Engineer: The target is a sensor histidine kinase/response regulator from Blastopirellula, possibly just one domain of it: MDRRVLLIEDNPLDQLLAATILRKNGYVVKIVDDGRDALERVAGGEVFDIILVDYELPTLNGIEVTYELRLLGFRRSIVAVSAGSEAELISDWRDAGCCDFLAKPYLPRQLRELVNQTLIRRSARRPMALAWQLTDLRT

The starting nanobody, numbered sequentially rather than by an antibody scheme, is: EVQLVESGGGLVQAGGSLGLSCSASGLTASIRNTGWYRQAPGKQREFVARITSRGKTNYADTVKGRFTISRDNAKNTVYLQMNSLKPEDTAVYYCSSLDADIDAYWGQGTLVTVSS

Predicted complex (target, then binder):
Amino acid sequence: MDRRVLLIEDNPLDQLLAATILRKNGYVVKIVDDGRDALERVAGGEVFDIILVDYELPTLNGIEVTYELRLLGFRRSIVAVSAGSEAELISDWRDAGCCDFLAKPYLPRQLRELVNQTLIRRSARRPMALAWQLTDLRT
Amino acid sequence: EVQLVESGGGLVQAGGSLGLSCSASGLTASIRNTGWYRQAPGKQREFVARITSRGKTNYADTVKGRFTISRDNAKNTVYLQMNSLKPEDTAVYYCSSLDADIDAYWGQGTLVTVSS
Repeated sequence: MDRRVLLIEDNPLDQLLAATILRKNGYVVKIVDDGRDALERVAGGEVFDIILVDYELPTLNGIEVTYELRLLGFRRSIVAVSAGSEAELISDWRDAGCCDFLAKPYLPRQLRELVNQTLIRRSARRPMALAWQLTDLRT
Repeated sequence: EVQLVESGGGLVQAGGSLGLSCSASGLTASIRNTGWYRQAPGKQREFVARITSRGKTNYADTVKGRFTISRDNAKNTVYLQMNSLKPEDTAVYYCSSLDADIDAYWGQGTLVTVSS
């Protein structure tokens, strides 16, 4: 069962809330507070089954991080966890390759159920090949 | 299979202008969120500009006010107009795009050389 979560979130209280909920439910959670660290880890071959990404991040916003993760060939689930819920913002998330959304503030059950449902849907599909032509980020 | 083809690269003097294009070719090509990236010799690839399927644009700080990205959805083509070029803009320029299945595609690159 796929249980590895990358949480991209720079707010310490939001980090603690999400990680506590997920760890209590058997998920292995890696926390990064900057999208560039997330990109480096994925490019370096770390394996995650789902990525949770906040919009407001220090160097790249969450939509930019999502797009870059897809360009690196990450094909598993990416879920936006964000205060913004405008239709245009949601469209931008989807355009960047986001799979689903969780609005802040959220209840613990909402996070737990969304992650579980997203992983069930993704595990029923076969991953596509991760081959693409990037020079520096692939190593 | 989708192929992205860049064109328009070349040699230009500092202060000059150059237009790049990125066309999708192939059986099922669909240009969505599309970006331009560049890589100078010995440097990491860097973001230049991005345009969403709805036409919203985003630019790297180093090119704001000088570069303009646009799209023609009927032709599956994205353009990068580069004005007020500087020697620091010398790089291989790549376009990239996602398809509906989140597969990423990259072009072969087009060289832009800005002489002083």

Analyst: The structures are computed, and every effect on binding is a prediction rather than a measurement.

Engineer: What does G35I in the binder's CDR1 do?

Analyst: Predicted binding is much weaker. Binder G35 only grazes target Y67, and with isoleucine there the complex can no longer be placed reliably. A branched side chain may not fit where glycine leaves room, but that is an inference. The starting design remains the parent.

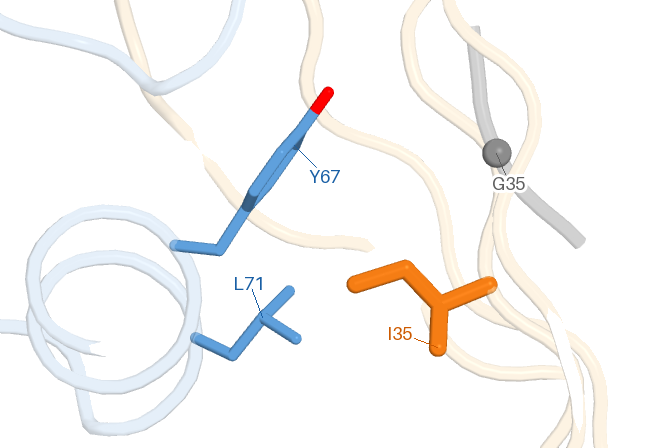
G35I beside target Y67 and L71, with the old side chain in gray, the new one in orange and target residues in blue. These views use one predicted model apiece and draw its polar contacts as dashes; the discussion ignores those that don't recur across predictions.

Engineer: The next step pairs S96A and D101R, both in CDR3.

Analyst: Predicted affinity rises, and this becomes the parent. Binder S96 hydrogen-bonds to target Y67 and rests against L71. Alanine keeps the L71 contact and has a backbone hydrogen bond to Y67, so the hydroxyl seems dispensable beside these largely nonpolar residues. Binder position 101 has no lasting target contact before or after. The contacts do not show which edit helps.

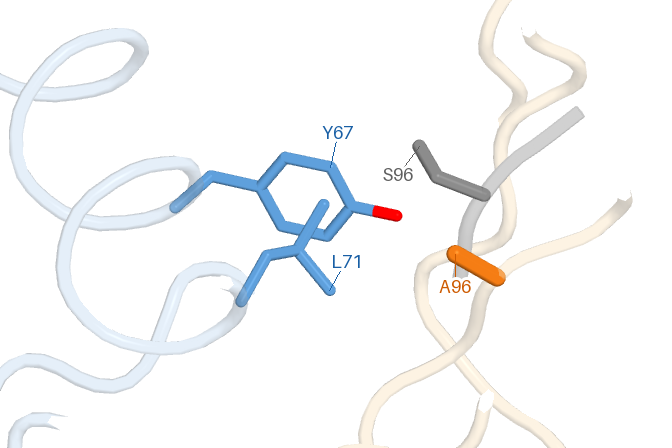
S96A with target Y67 and L71.

Engineer: What about N33R in CDR1 with S53T in CDR2?

Analyst: The pair is predicted to be tolerated, with no clear gain. Arginine retains binder N33's contacts with target Y67, replaces its hydrogen bond to D95 with a salt bridge and reaches target A96. Threonine preserves binder S53's hydrogen bonds to D95. New contacts appear near the target's C terminus, while binder N58 loses its hydrogen bond to target E64. Neither edit is kept.

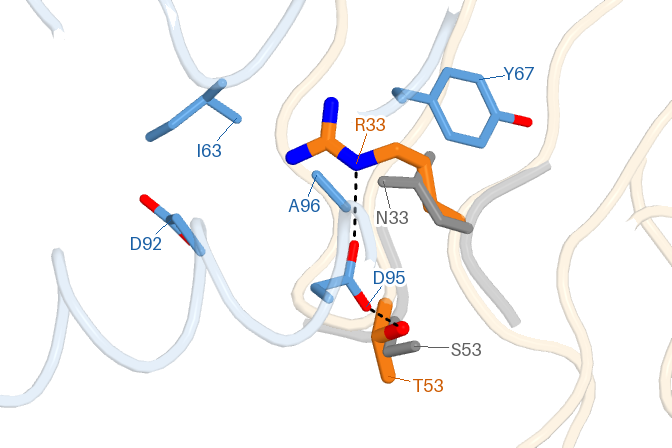
N33R and S53T among target I63, Y67, D92, D95 and A96.

Engineer: And R32K in CDR1 with A104Y in CDR3?

Analyst: Predicted affinity falls sharply, and no dependable binding arrangement emerges. In the parent, binder R32 just brushes target D95, and binder A104 sits against target L71. Lysine preserves the charge, whereas tyrosine adds considerable bulk at a close contact. Crowding is plausible, but neither edit is tested alone, and both are dropped.

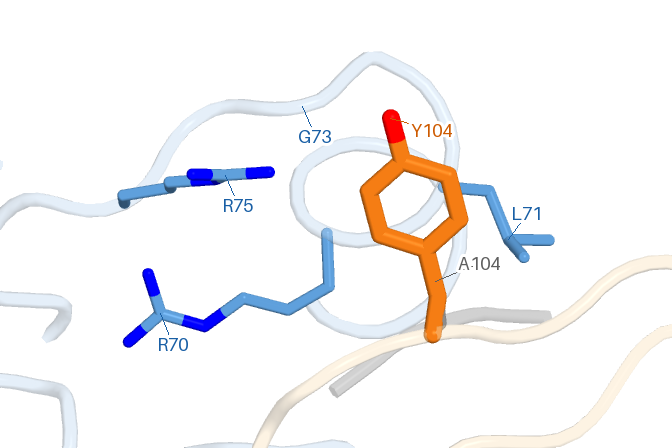
A104Y near target R70, L71, G73 and R75.

Engineer: How does I102Y in CDR3 fare?

Analyst: It is predicted to be advantageous and joins the parent. Binder I102 lies against target R70 and loop residue G97. Tyrosine keeps those contacts, extends to C98 and C99, and hydrogen-bonds to the backbone of C98. Covering more of this loop may explain the gain here. Elsewhere, binder D103 gains a salt bridge with target R125, though binder R101 also approaches that positive charge.

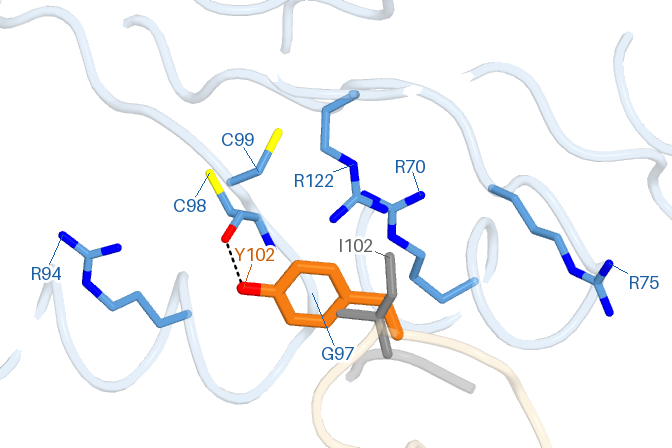
I102Y with target R70, G97, C98, C99 and neighboring residues.

Engineer: Next are S97T and D103P, also in CDR3.

Analyst: Predicted binding is far weaker, so the parent stands. Binder position 97 scarcely meets target Y67 as either serine or threonine. Binder D103 forms salt bridges with target R75 and R125, while proline holds no stable contact. The binder shifts, and its N33 and Y102 lose hydrogen bonds to the target backbone. Proline removes a polar group and restricts the loop, either of which could hurt, but S97T may contribute too.

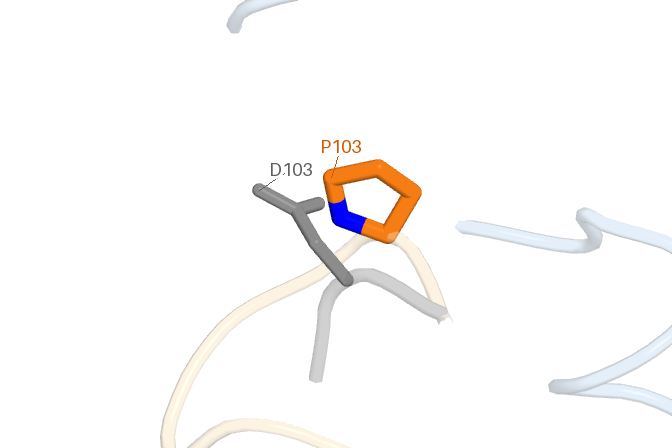
D103P with the old binder laid onto the new pose, and no target residue close enough to be drawn.

Engineer: What happens with T34E in CDR1?

Analyst: Predicted affinity increases, and the edit is carried forward. Local contacts do not explain it: binder T34 grazes target Y67, and the glutamate has no consistent partner on the target. The binder does reposition. Its R32 gains a hydrogen bond to the backbone of target R94, its T52 meets target D95 and its R54 meets target S91, while its N33 gives up some contacts with Y67 and D95. The benefit is probably indirect.

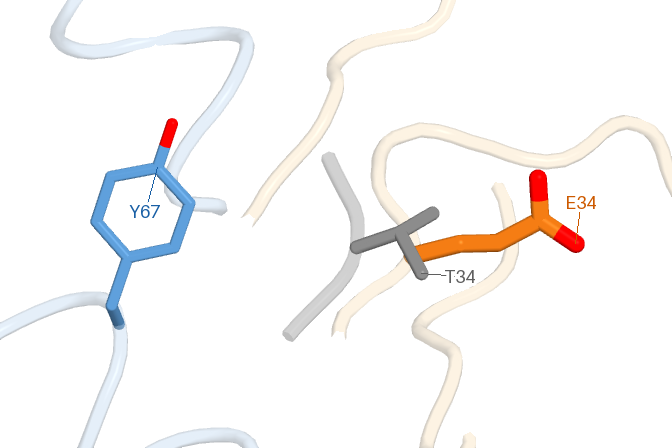
T34E and target Y67.

Engineer: What about R50Q and R54N in CDR2?

Analyst: Together they are predicted to be severely damaging and are discarded. At binder position 50, glutamine still touches target Y67 but loses the arginine's salt bridge with E68. Binder R54 forms salt bridges with target E88, D92 and D95, whereas the shorter, neutral asparagine hardly reaches S91 and D95. Binder K56 also loses its bridge to E88. This acidic face appears to favor long, positive side chains, although the step cannot divide the loss between the edits.

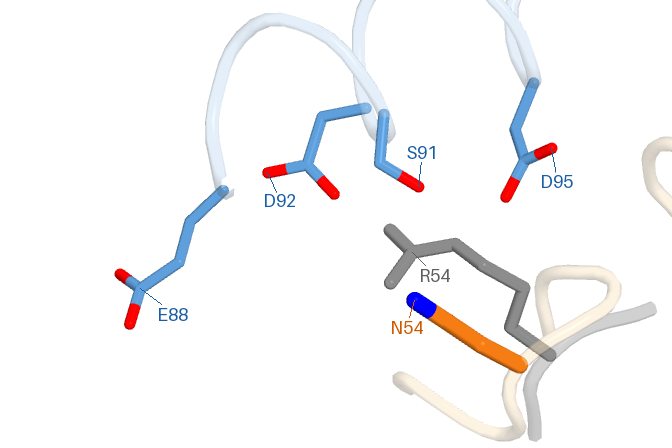
R54N facing target E88, S91, D92 and D95.

Engineer: The next step combines N33F in CDR1 and D103T in CDR3.

Analyst: Predicted binding is stronger, making this the parent. Binder N33 touches target Y67 and hydrogen-bonds to the backbone of D95. Phenylalanine gives up that bond and nestles against target Y67, L71 and A96, a hydrophobic patch suited to a ring. At binder position 103, threonine replaces the salt bridge to target R75 with a hydrogen bond. The binder's own A96 also gains contact with target L71. Better nonpolar packing is a reasonable explanation, but the gain belongs to the pair.

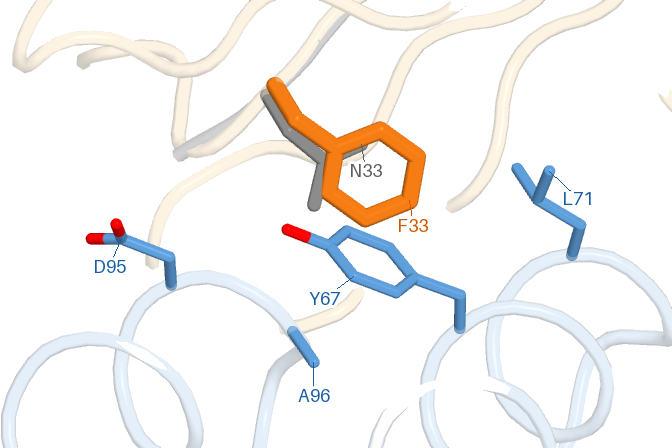
N33F with target Y67, L71, D95 and A96.

Engineer: And F33Y in CDR1 with K56N in CDR2?

Analyst: Predicted affinity decreases, so neither is kept. Tyrosine retains the ring's contacts with target Y67, L71 and A96 and adds a hydrogen bond to the backbone of Y67. Asparagine loses binder K56's salt bridges with target E88 and D92, and binder R54 lets go of E88 as well. The lost charge looks the likelier cause, though burying a hydroxyl could also carry a cost.

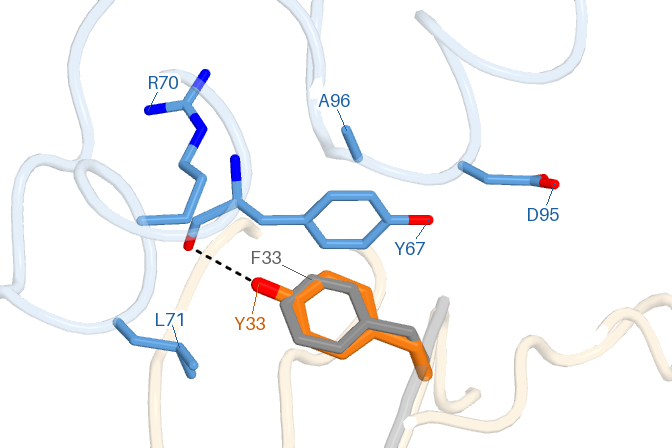
F33Y among target Y67, R70, L71, D95 and A96.

Engineer: How about R54H in CDR2 with L98E in CDR3?

Analyst: There is a large fall in predicted affinity, and the parent is unchanged. Histidine, shorter and mostly neutral, offers only a hydrogen bond to target D95 where binder R54 bridges to E88, D92 and D95. Glutamate keeps binder L98's contact with target R70 and adds a salt bridge to it, while binder F33 loses touch with target A96. Both replacements of R54 accompany large losses, which suggests the arginine matters, though each comes with another edit.

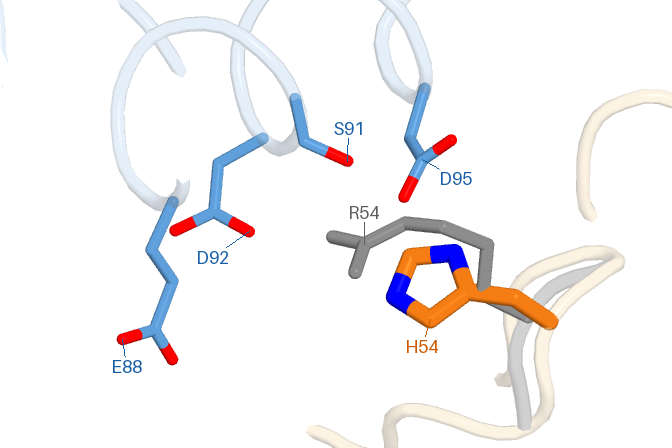
R54H facing target E88, S91, D92 and D95.

Engineer: What does Y102T in CDR3 do?

Analyst: Predicted binding is essentially unchanged, and the tyrosine stays. Binder Y102 covers target R70, G97 and C99, while threonine touches only R70. That qualifies the earlier gain from I102Y: in this parent, the extra loop coverage seems unnecessary. The contacts do not explain why tyrosine improves on isoleucine there yet only matches threonine here.

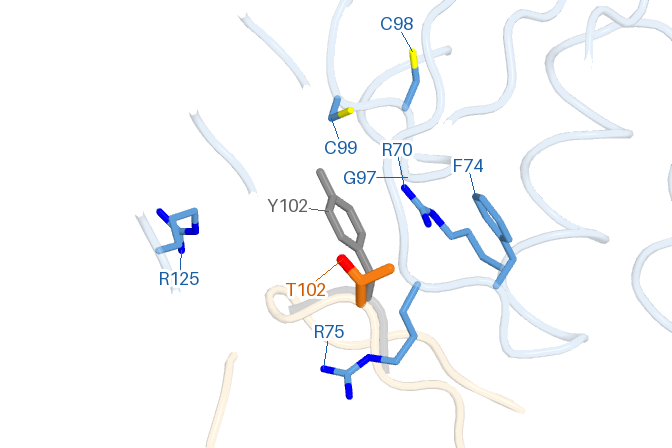
Y102T near target R70, G97, C98, C99 and surrounding residues.

Engineer: Next, R101Y and T103D in CDR3?

Analyst: They are predicted to be tolerated without improvement and are not carried forward. Binder R101 has a backbone hydrogen bond to target R75, while tyrosine instead leans on target P127. Aspartate at binder position 103 restores the salt bridge to R75 in place of threonine's hydrogen bond. Either polar partner seems to serve R75, although opposing effects of the edits could cancel.

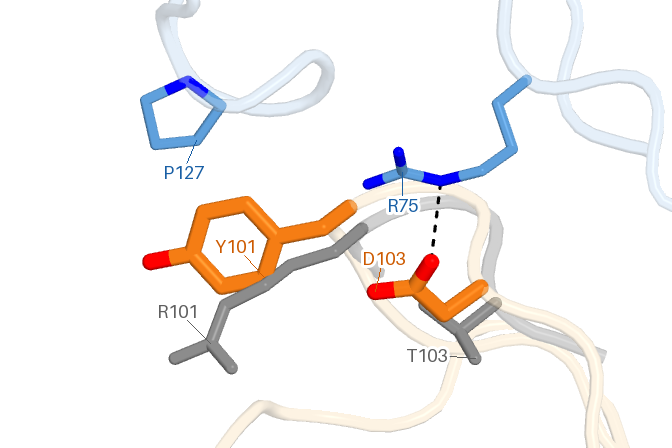
R101Y and T103D with target R75 and P127.

Engineer: What about R50N in CDR2?

Analyst: Predicted affinity drops steeply, and the edit is rejected. In this parent, binder R50 forms a salt bridge with target E64 and lies along Y67. Asparagine loses the bridge and only skims Y67. The binder shifts, its F33 leaves target L71, and its R54 loses the bridges to E88 and D92. Because this edit stands alone, the loss traces to position 50, where arginine's reach and charge probably help hold the wider interface in place.

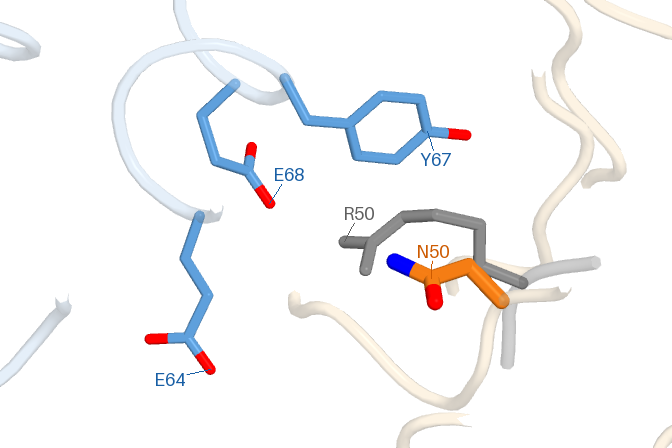
R50N beside target E64, Y67 and E68.

Engineer: And R50N together with L98Y in CDR3?

Analyst: Predicted binding is weaker than the parent's, though by less than with R50N alone. Binder N50 again lacks the bridge to target E64. Where binder L98 touches only target R70, tyrosine spreads across Y67, R70, L71 and target A96, hydrogen-bonding to that alanine's backbone. Binder F33 loses its contact with the same alanine, and binder T103 loses its bond to target R75. L98Y thus appears to recover part of the loss, probably through broader packing, but it is untested alongside R50. The parent stays.

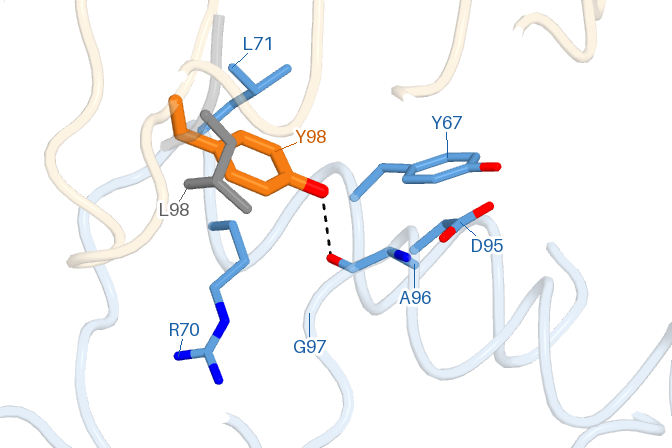
L98Y among target Y67, R70, L71, D95, A96 and G97.

Engineer: Which design comes out best overall?

Analyst: The one carrying N33F, T34E, S96A, D101R, I102Y and D103T. Its predicted binding is much stronger than the starting design's, and its interface is modeled with confidence. Its sequence is: EVQLVESGGGLVQAGGSLGLSCSASGLTASIRFEGWYRQAPGKQREFVARITSRGKTNYADTVKGRFTISRDNAKNTVYLQMNSLKPEDTAVYYCASLDARYTAYWGQGTLVTVSS

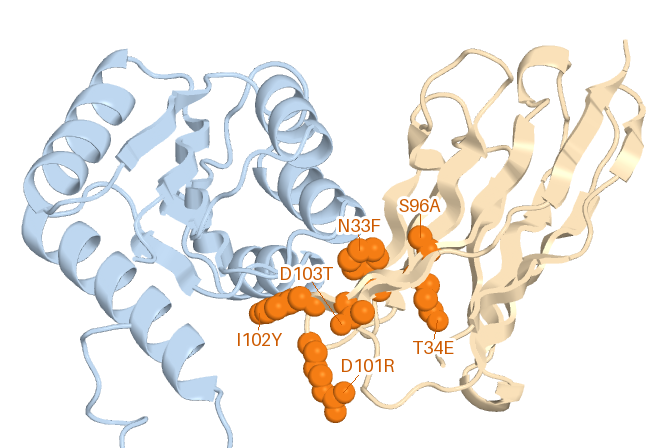
The final complex, with the target in pale blue, the binder in pale orange and side chains that differ from the start as orange spheres.

Engineer: So what does this target want from a binder?

Analyst: The predictions favor long, positive side chains against its acidic helical surface: binder R50 for target E64, and binder R54 and K56 for the patch of E88, D92 and D95. The evidence is most direct for R50.

They also favor nonpolar cover over target Y67, L71 and A96. Binder F33 supplies a ring there, while the binder's small A96 and A104 and its framework Y37 and W106 gather around L71. Binder L98 and Y102 meet target R70, with threonine also tolerated at 102. Binder position 103 suits a polar partner for target R75, either threonine or aspartate. Binder E34 is favored despite having no steady contact.

The predictions argue against short, neutral replacements for the positive CDR2 residues and against isoleucine in place of binder G35. Bulk at binder position 104 and proline at 103 also warrant caution, though each appears only in a paired edit.